# A nanobody against an enterobacterial integrase family protein

The surface covered by the nanobody was largely helical, with an extended loop running along one side, and it mixed exposed hydrophobic side chains with acidic and basic ones. It belonged to an integrase family protein from Enterobacteriaceae, of which the sequence below may be a single domain. All structures and changes in binding described here were computed, and none was measured.

Target: MTSWLFLPARCPPQKSRRQNPPLKITTDSLFINVATRWFAVKKSSGISDVHADDIWKSLEKDVFPAIGQTPVTELKAHTLIAALEPVRARGALETLRRLTQRINKIMKFAVNSGLLDANPASTIASFSLNPCARYRRISSCAQA

Starting nanobody: EVQLVESGGGLVQAGGSLRLSCVASGIDIEDDPLAWYRQPPGNERDWVATIVRYHTFYADSVKGRFTVSRDNAKNTLYLQMNSLEPEDTATYYCWDFMNEIWGQGTLVTVSS

Computed backbone of the complex, before any changes:
């Protein structure tokens, strides 16, 4: 005889140490929260504290002000390109390359988590990160 | 053992204020990304606020009324809730992104 045969007492809330978040993974999609979850997974993979701090600082400096509170379901390639344009405009092209790679990984994480059907960042690598394609002249690709 | 324990919930009139606490034990949460979520009766858990390092982010429905903060000396996450509305009625949970654990929740009821 188990208590489930009677009007069961209300179960206590889930105890801490549960690994299953009860949130609506398919519908809770703000970029900052997806990025935070991705960052936690990446940090737990054993990267150094210095490297983890570098990743997060770059996102909070140049990415989160533009798209942090935008649901990933509303981010399109043109939105991501627009968010990265200030980085390109100030000539920080190495930073631009790294941030685009990180945004792509975060959006891929969103797809793998069931928040999206397709990764809109997969199409921006050749258009927004190629300074030669933007500033195309002749010999040098380092201008911005 | 690693635990998060929320407290500070209760019954409050619309327009009132409450401060929720989430105390961590068995871990140091100083560097962890942390969040508050809430579950209205009969609904799914929704995001409220996130703190990462010194940056805070809020759901649009609570922006300007709620403030998330942490006190590293007490290993505690806080949620200051002002100008409460009946729609804020929910069980509030804290979440640690690094350890992937929830607290047990604290009920907030806002009466009109």

Residues are numbered sequentially along each chain, without an antibody numbering scheme. In the starting model, the nanobody's framework lay along the target loop from Pro21 to Lys24, CDR3 crossed the helix carrying Thr36 to Lys43, and CDR2 reached Asp53, Trp56, Glu60 and Phe64. Each mutant was compared with the template, meaning the best design up to that point.

## The CDR loops on the target helices

Y54P, in CDR2, gave a large predicted loss. The binder's Tyr54 had formed a hydrogen bond to target Glu60, and with proline the complex could not be modelled reliably. Proline has no hydrogen donor and restricts the backbone, so it may have both removed the bond and distorted the loop.

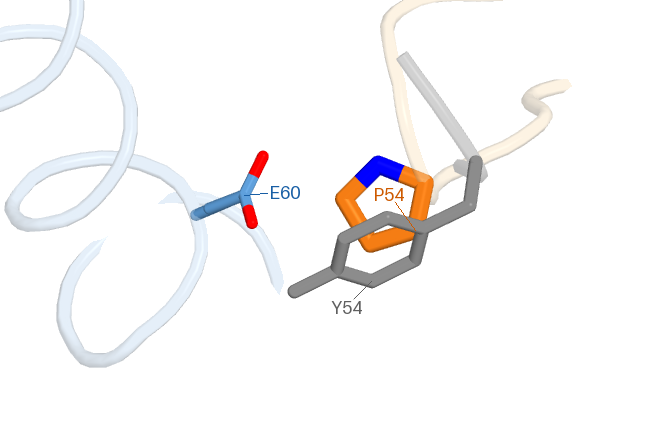
Y54P beside target Glu60, with the mutant laid onto the template's pose, the old side chain in gray, the new one in orange and the target in blue. Here and below, any dashes link polar atoms that lie close in one sampled model; some don't hold up in repeat predictions, and the text doesn't count them.

F97Q, in CDR3, was predicted to bind far worse. The phenylalanine had rested against target Thr36 and Arg37, whereas the glutamine mutant found no convincing position on the target. A flexible, polar amide was probably a poor substitute for a flat ring over that stretch of helix. The starting design remained the template.

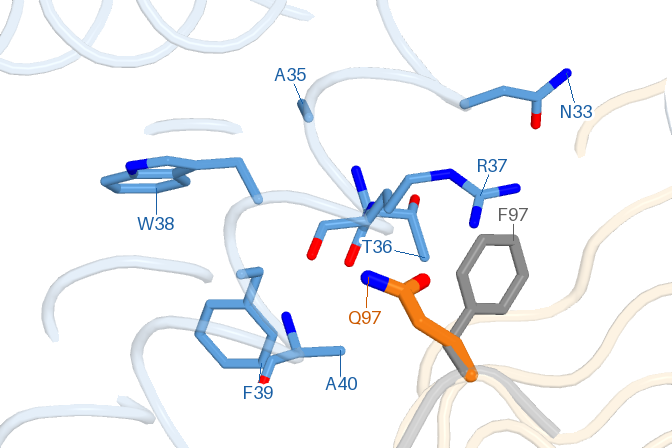
F97Q laid onto the template's pose, near target Thr36, Arg37 and their neighbours.

Y58L, in CDR2, brought a predicted gain and became the template. Tyr58 had only grazed target Gln69, while Leu58 made a hydrogen bond to it involving the backbone. The nanobody also shifted, bringing its Trp47 against Gln69 and its Val52 against target Phe39. Binder Met98 lost touch with target Lys43, and binder Arg53 moved close to that like charge. The benefit seemed to come from a better overall seating rather than from contacts of the leucine side chain.

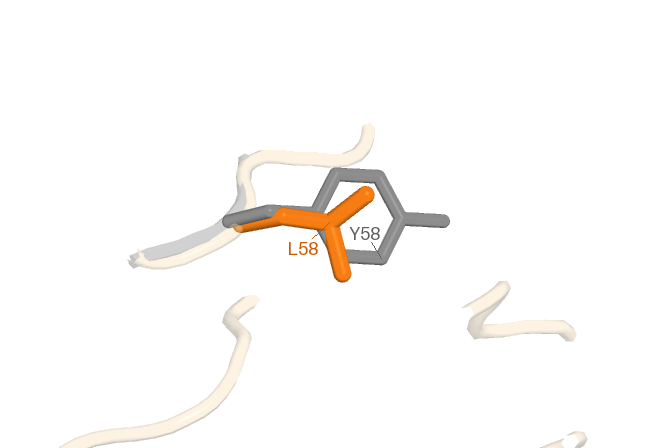
Y58L with the old binder laid onto the new pose, and no target residue near enough to be drawn.

## CDR2 from Ile32 to Phe64 of the target

T50V was predicted to destabilize the complex and was dropped. The binder's Thr50 had hydrogen-bonded to target Asn33 and touched Thr36. Valine, nearly the same shape, kept Thr36 and added Ile32 but could not form the bond. The extra nonpolar contact apparently did not make up for the missing hydroxyl.

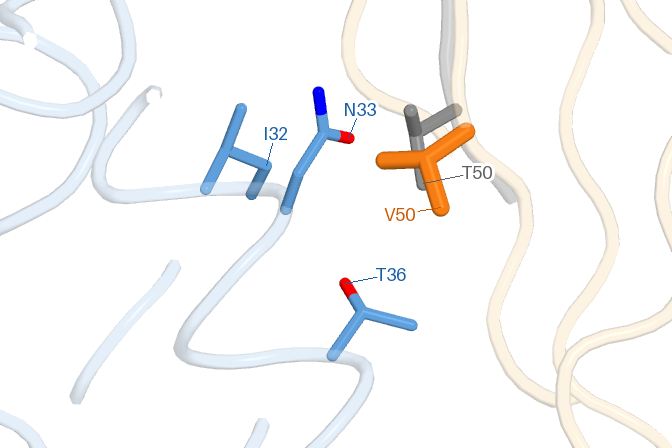
T50V with target Ile32, Asn33 and Thr36.

F57Y was predicted to bind better and was carried forward. The binder's Phe57 had sat among target Ile32, Trp56, Glu60 and Phe64. Tyrosine kept all of these and added a hydrogen bond to Trp56, a natural fit for a site that is part hydrophobic and part polar. Elsewhere, binder Asp46 and Trp47 engaged target Thr27, while Trp47 left Ile32 and Gln69, and Thr50 lost its bond to Asn33.

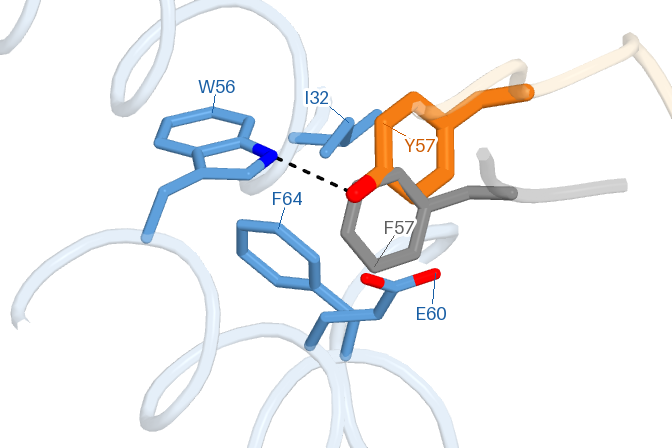
F57Y among target Ile32, Trp56, Glu60 and Phe64.

For Y57D the prediction was a large loss, and tyrosine stayed. In place of the ring's contacts and its bond to Trp56, there was no trustworthy model of the complex. Aspartate was likely too short to cover Ile32 and Phe64, and it would have brought a negative charge toward Glu60.

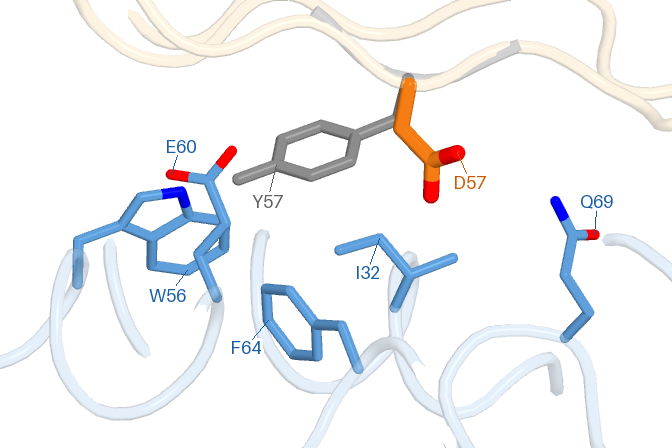
Y57D laid onto the template's pose, with target Ile32, Trp56, Glu60, Phe64 and Gln69.

H55Y was predicted to stabilize the complex, and it joined the template. The binder's His55 had lain against target Trp56 and Glu60 and hydrogen-bonded to the glutamate. Tyrosine touched the same residues without that bond, and binder Trp47 lost a backbone hydrogen bond to target Thr27. The contacts therefore did not explain the gain, although a larger ring may have covered the tryptophan more fully.

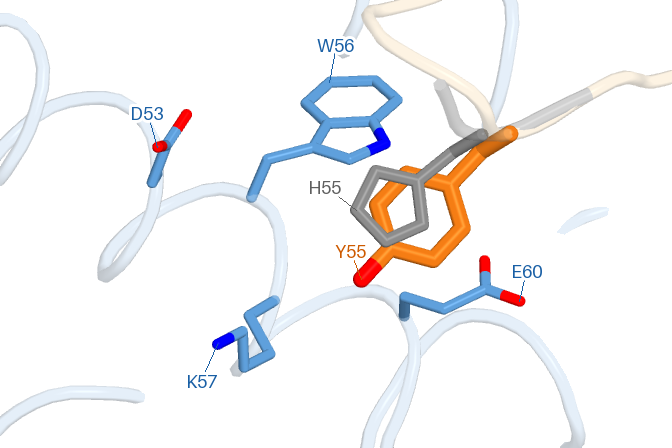
H55Y beside target Trp56 and Glu60, with Asp53 and Lys57 nearby.

T50A led to a large predicted loss and was not kept. By this stage Thr50 only brushed target Asn33 and Thr36, and alanine made no lasting contact. Yet the nanobody shifted, and its Tyr37 and Glu44 lost their contacts with the target loop from Pro22 to Lys24. Together with the valine result, this suggested that threonine's bulk and hydroxyl both helped to seat the binder, even when its direct contacts were faint.

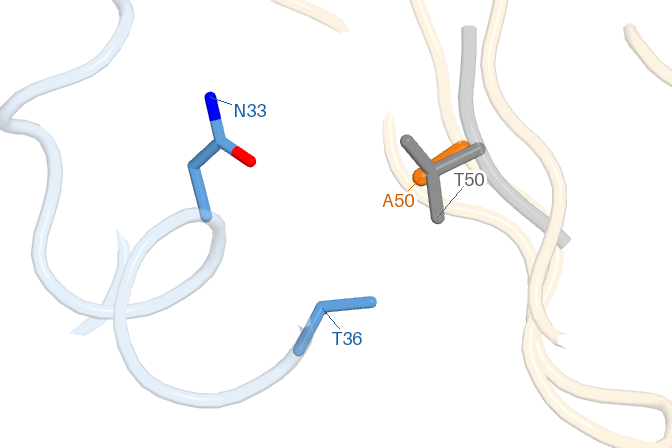
T50A opposite target Asn33 and Thr36.

Reverting with Y57F was predicted to weaken binding. In the template, Tyr57 now hydrogen-bonded to both Trp56 and Glu60 of the target, and phenylalanine kept the same neighbours but neither bond. Binder Trp47 regained Ile32 and Gln69, and Tyr54 bonded to target Asp53, while Glu44 and Arg45 lost contacts with the target loop. The hydroxyl had thus been favored in two different backgrounds.

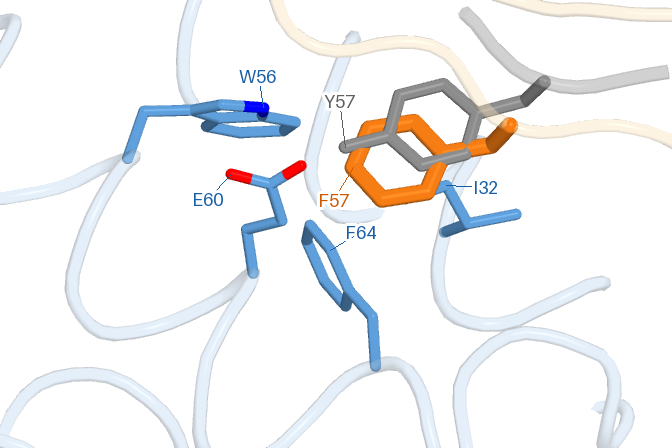
Y57F with target Ile32, Trp56, Glu60 and Phe64.

Y57M was also predicted to bind worse, leaving Tyr57 in place. Methionine kept target Ile32 and Phe64 but reached toward Gly68 and Gln69, abandoning Trp56 and Glu60. The neighbouring binder Tyr55 came off Trp56 too, and new contacts from Trp47 and Thr50 did not compensate. A flexible hydrophobic chain seemed to satisfy only the nonpolar half of the site.

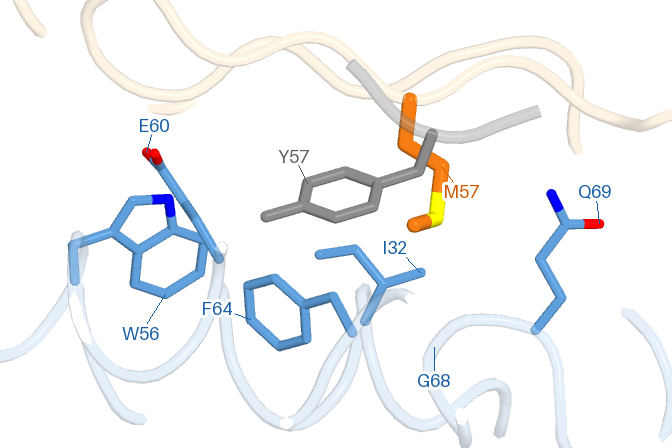
Y57M with target Ile32, Trp56, Glu60, Phe64, Gly68 and Gln69.

## CDR3 and the helix from Thr36 to Ser44

M98L produced a predicted loss and was set aside. The binder's Met98 had stretched along target Ala40, Lys43 and Ser44, but the shorter, branched leucine reached only Ala40. The pose shifted, breaking the backbone hydrogen bonds from binder Arg45 to target Pro22 and Lys24 and bringing binder Arg53 near Lys43. Hydrophobicity alone appeared insufficient without methionine's reach.

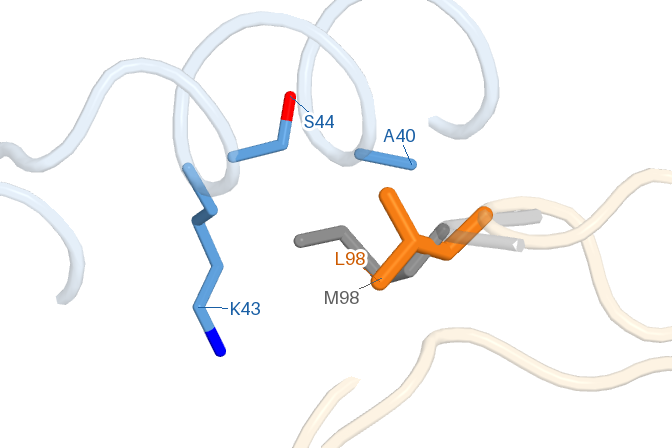
M98L against target Ala40, Lys43 and Ser44.

I101V left predicted binding essentially unchanged, and the template kept isoleucine. Neither side chain at this CDR3 position touched the target consistently, which fitted the neutral result. Some framework contacts dropped out, including the salt bridge from binder Asp46 to target Lys24, at no evident cost.

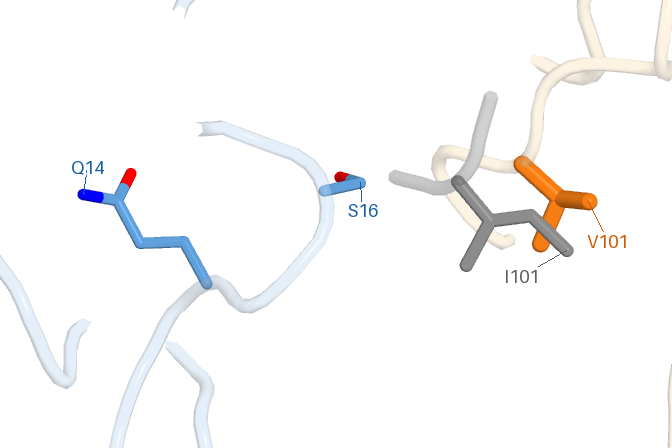
I101V with target Gln14 and Ser16.

With F97Y came a predicted gain, and this mutant became the template. Tyrosine lay against target Thr36 and Arg37 just as phenylalanine had, and the only new contact was between binder Gln39 and target Pro21. The hydroxyl may have suited the polar surroundings, but it showed no hydrogen bond to the target, so the cause remained uncertain. Unlike glutamine, tyrosine preserved the ring that this site appeared to need.

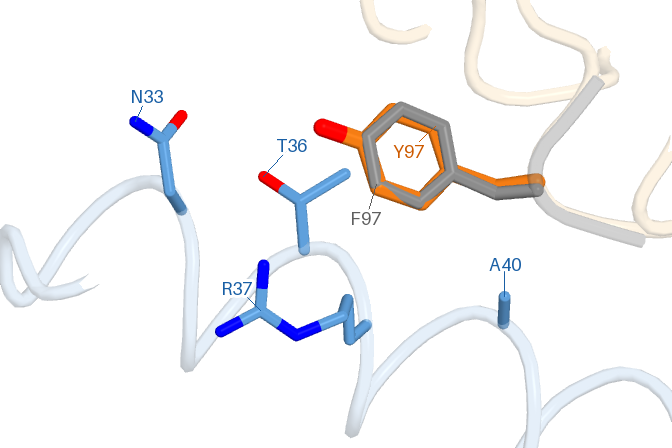
F97Y over target Thr36 and Arg37, flanked by Asn33 and Ala40.

## Across CDR2 and CDR3

Y57R was predicted to destabilize the complex and was discarded. Although arginine might in principle have paired with target Glu60, the nanobody adopted a different pose, with Arg57 against target Pro86 and away from all of tyrosine's partners. This suggested that the ring had helped to fix where the binder sat.

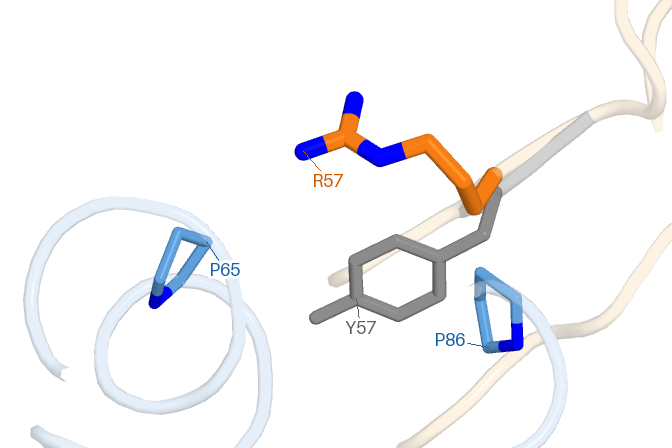
Y57R near target Pro65 and Pro86, with the old binder laid onto the new pose.

N99Y, in CDR3, was predicted to bind worse, so asparagine was retained. Neither residue made a persistent target contact. The nanobody nevertheless moved, and its Glu44 and Arg45 lost their hold on target Pro22, although binder Asp31 escaped the like charge of target Asp49. The effect was presumably indirect, perhaps through the shape of CDR3.

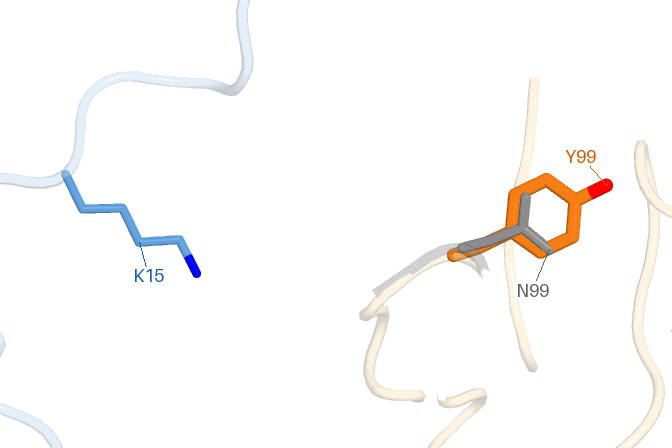
N99Y with target Lys15.

R53K, in CDR2, made no appreciable difference to predicted binding and was not adopted. Lysine reproduced arginine's contact and salt bridge with target Asp53, while binder Trp102 replaced Gln39 against target Pro21. Either positive side chain seemed adequate here.

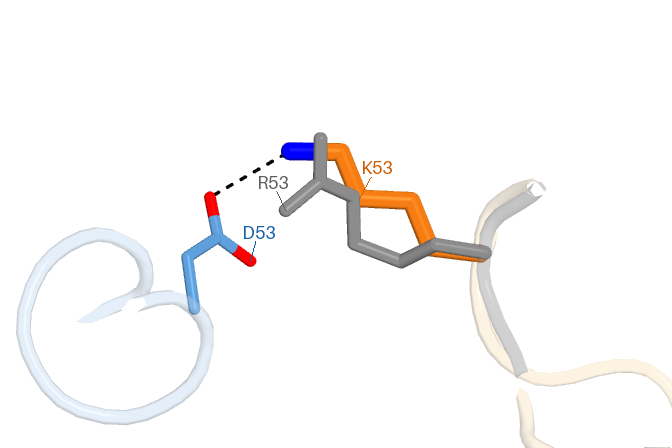
R53K facing target Asp53.

Y57W resulted in a large predicted loss. Tryptophan touched target Ile32, Phe64 and Gly68 but gave up tyrosine's contacts and hydrogen bonds with Trp56 and Glu60. The pose shifted, separating binder Pro33 from target Phe39 and binder Gln39 from target Pro21. The indole was probably too bulky to sit as tyrosine had, and the template was unchanged.

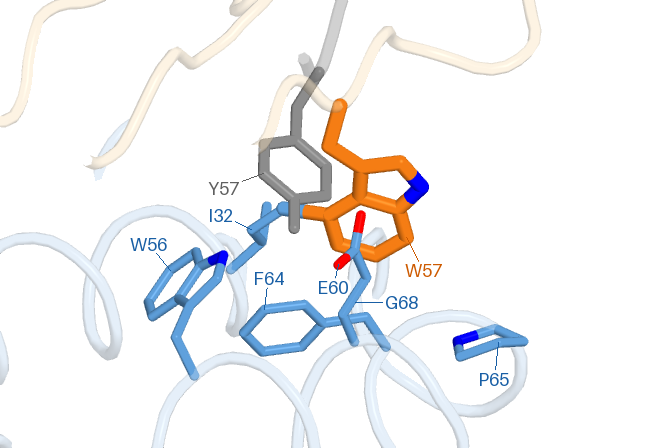
Y57W with target Ile32, Trp56, Glu60, Phe64, Pro65 and Gly68.

M98E was predicted to bind much worse and was rejected. Where methionine had covered target Ala40, Lys43 and Ser44, glutamate only skimmed Ala40 and Ser44 and formed no salt bridge with the lysine. Binder Tyr37 and Gln39 also lost contacts with the target loop. As with leucine, the result pointed to a preference for a long nonpolar chain, and a carboxylate beside Ala40 may have been costly to strip of water.

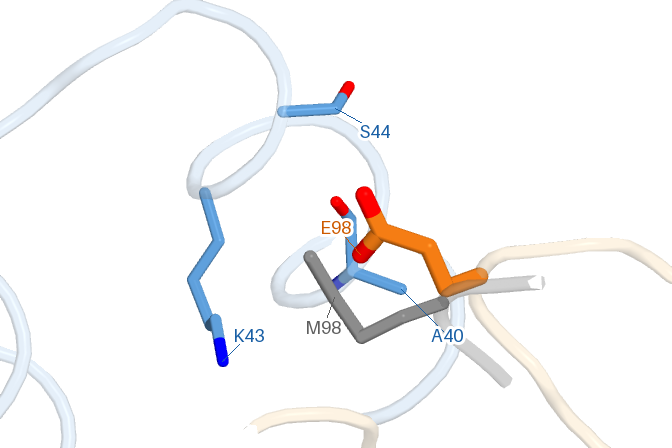
M98E with target Ala40, Lys43 and Ser44.

## The complex as a whole

The best design carried H55Y, F57Y, Y58L and F97Y. It showed a large predicted gain over the starting nanobody, and its interface was modelled with confidence.

Final nanobody: EVQLVESGGGLVQAGGSLRLSCVASGIDIEDDPLAWYRQPPGNERDWVATIVRYYTYLADSVKGRFTVSRDNAKNTLYLQMNSLEPEDTATYYCWDYMNEIWGQGTLVTVSS

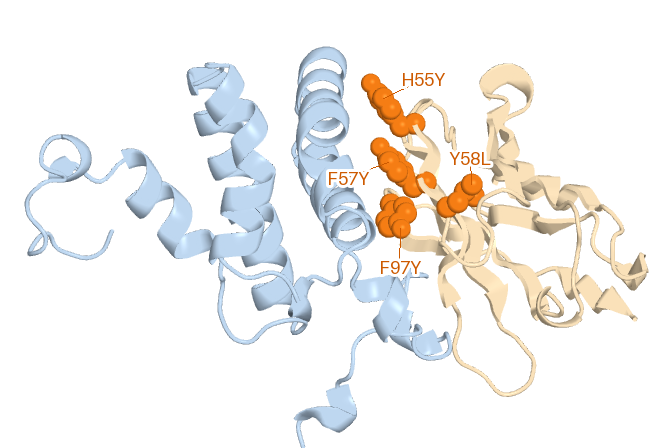
The final complex, with the target in pale blue, the nanobody in pale orange and the mutated side chains as orange spheres.

## What this target favored in a binder

The predictions favored aromatic cover for the target's Trp56 and Glu60. At binder position 57, tyrosine outperformed every alternative tried, apparently because its ring reached Ile32 and Phe64 while its hydroxyl bonded to the polar side of the site. Tyrosine was preferred to histidine at 55, leucine to tyrosine at 58, and threonine to valine or alanine at 50. At 53, either arginine or lysine paired with target Asp53.

In CDR3, the models favored a ring at 97, preferably tyrosine, over target Thr36 and Arg37, and methionine at 98 along Ala40, Lys43 and Ser44. The framework supplied the other side of the interface, with Tyr37 and Glu44 to Trp47 meeting the target from Asn20 to Asn33. These residues were never mutated, but their contacts with the target loop loosened in many of the mutants predicted to bind worse.

The largest predicted losses marked what to avoid: proline at binder position 54, alanine at 50, aspartate or tryptophan at 57, glutamine at 97 and glutamate at 98.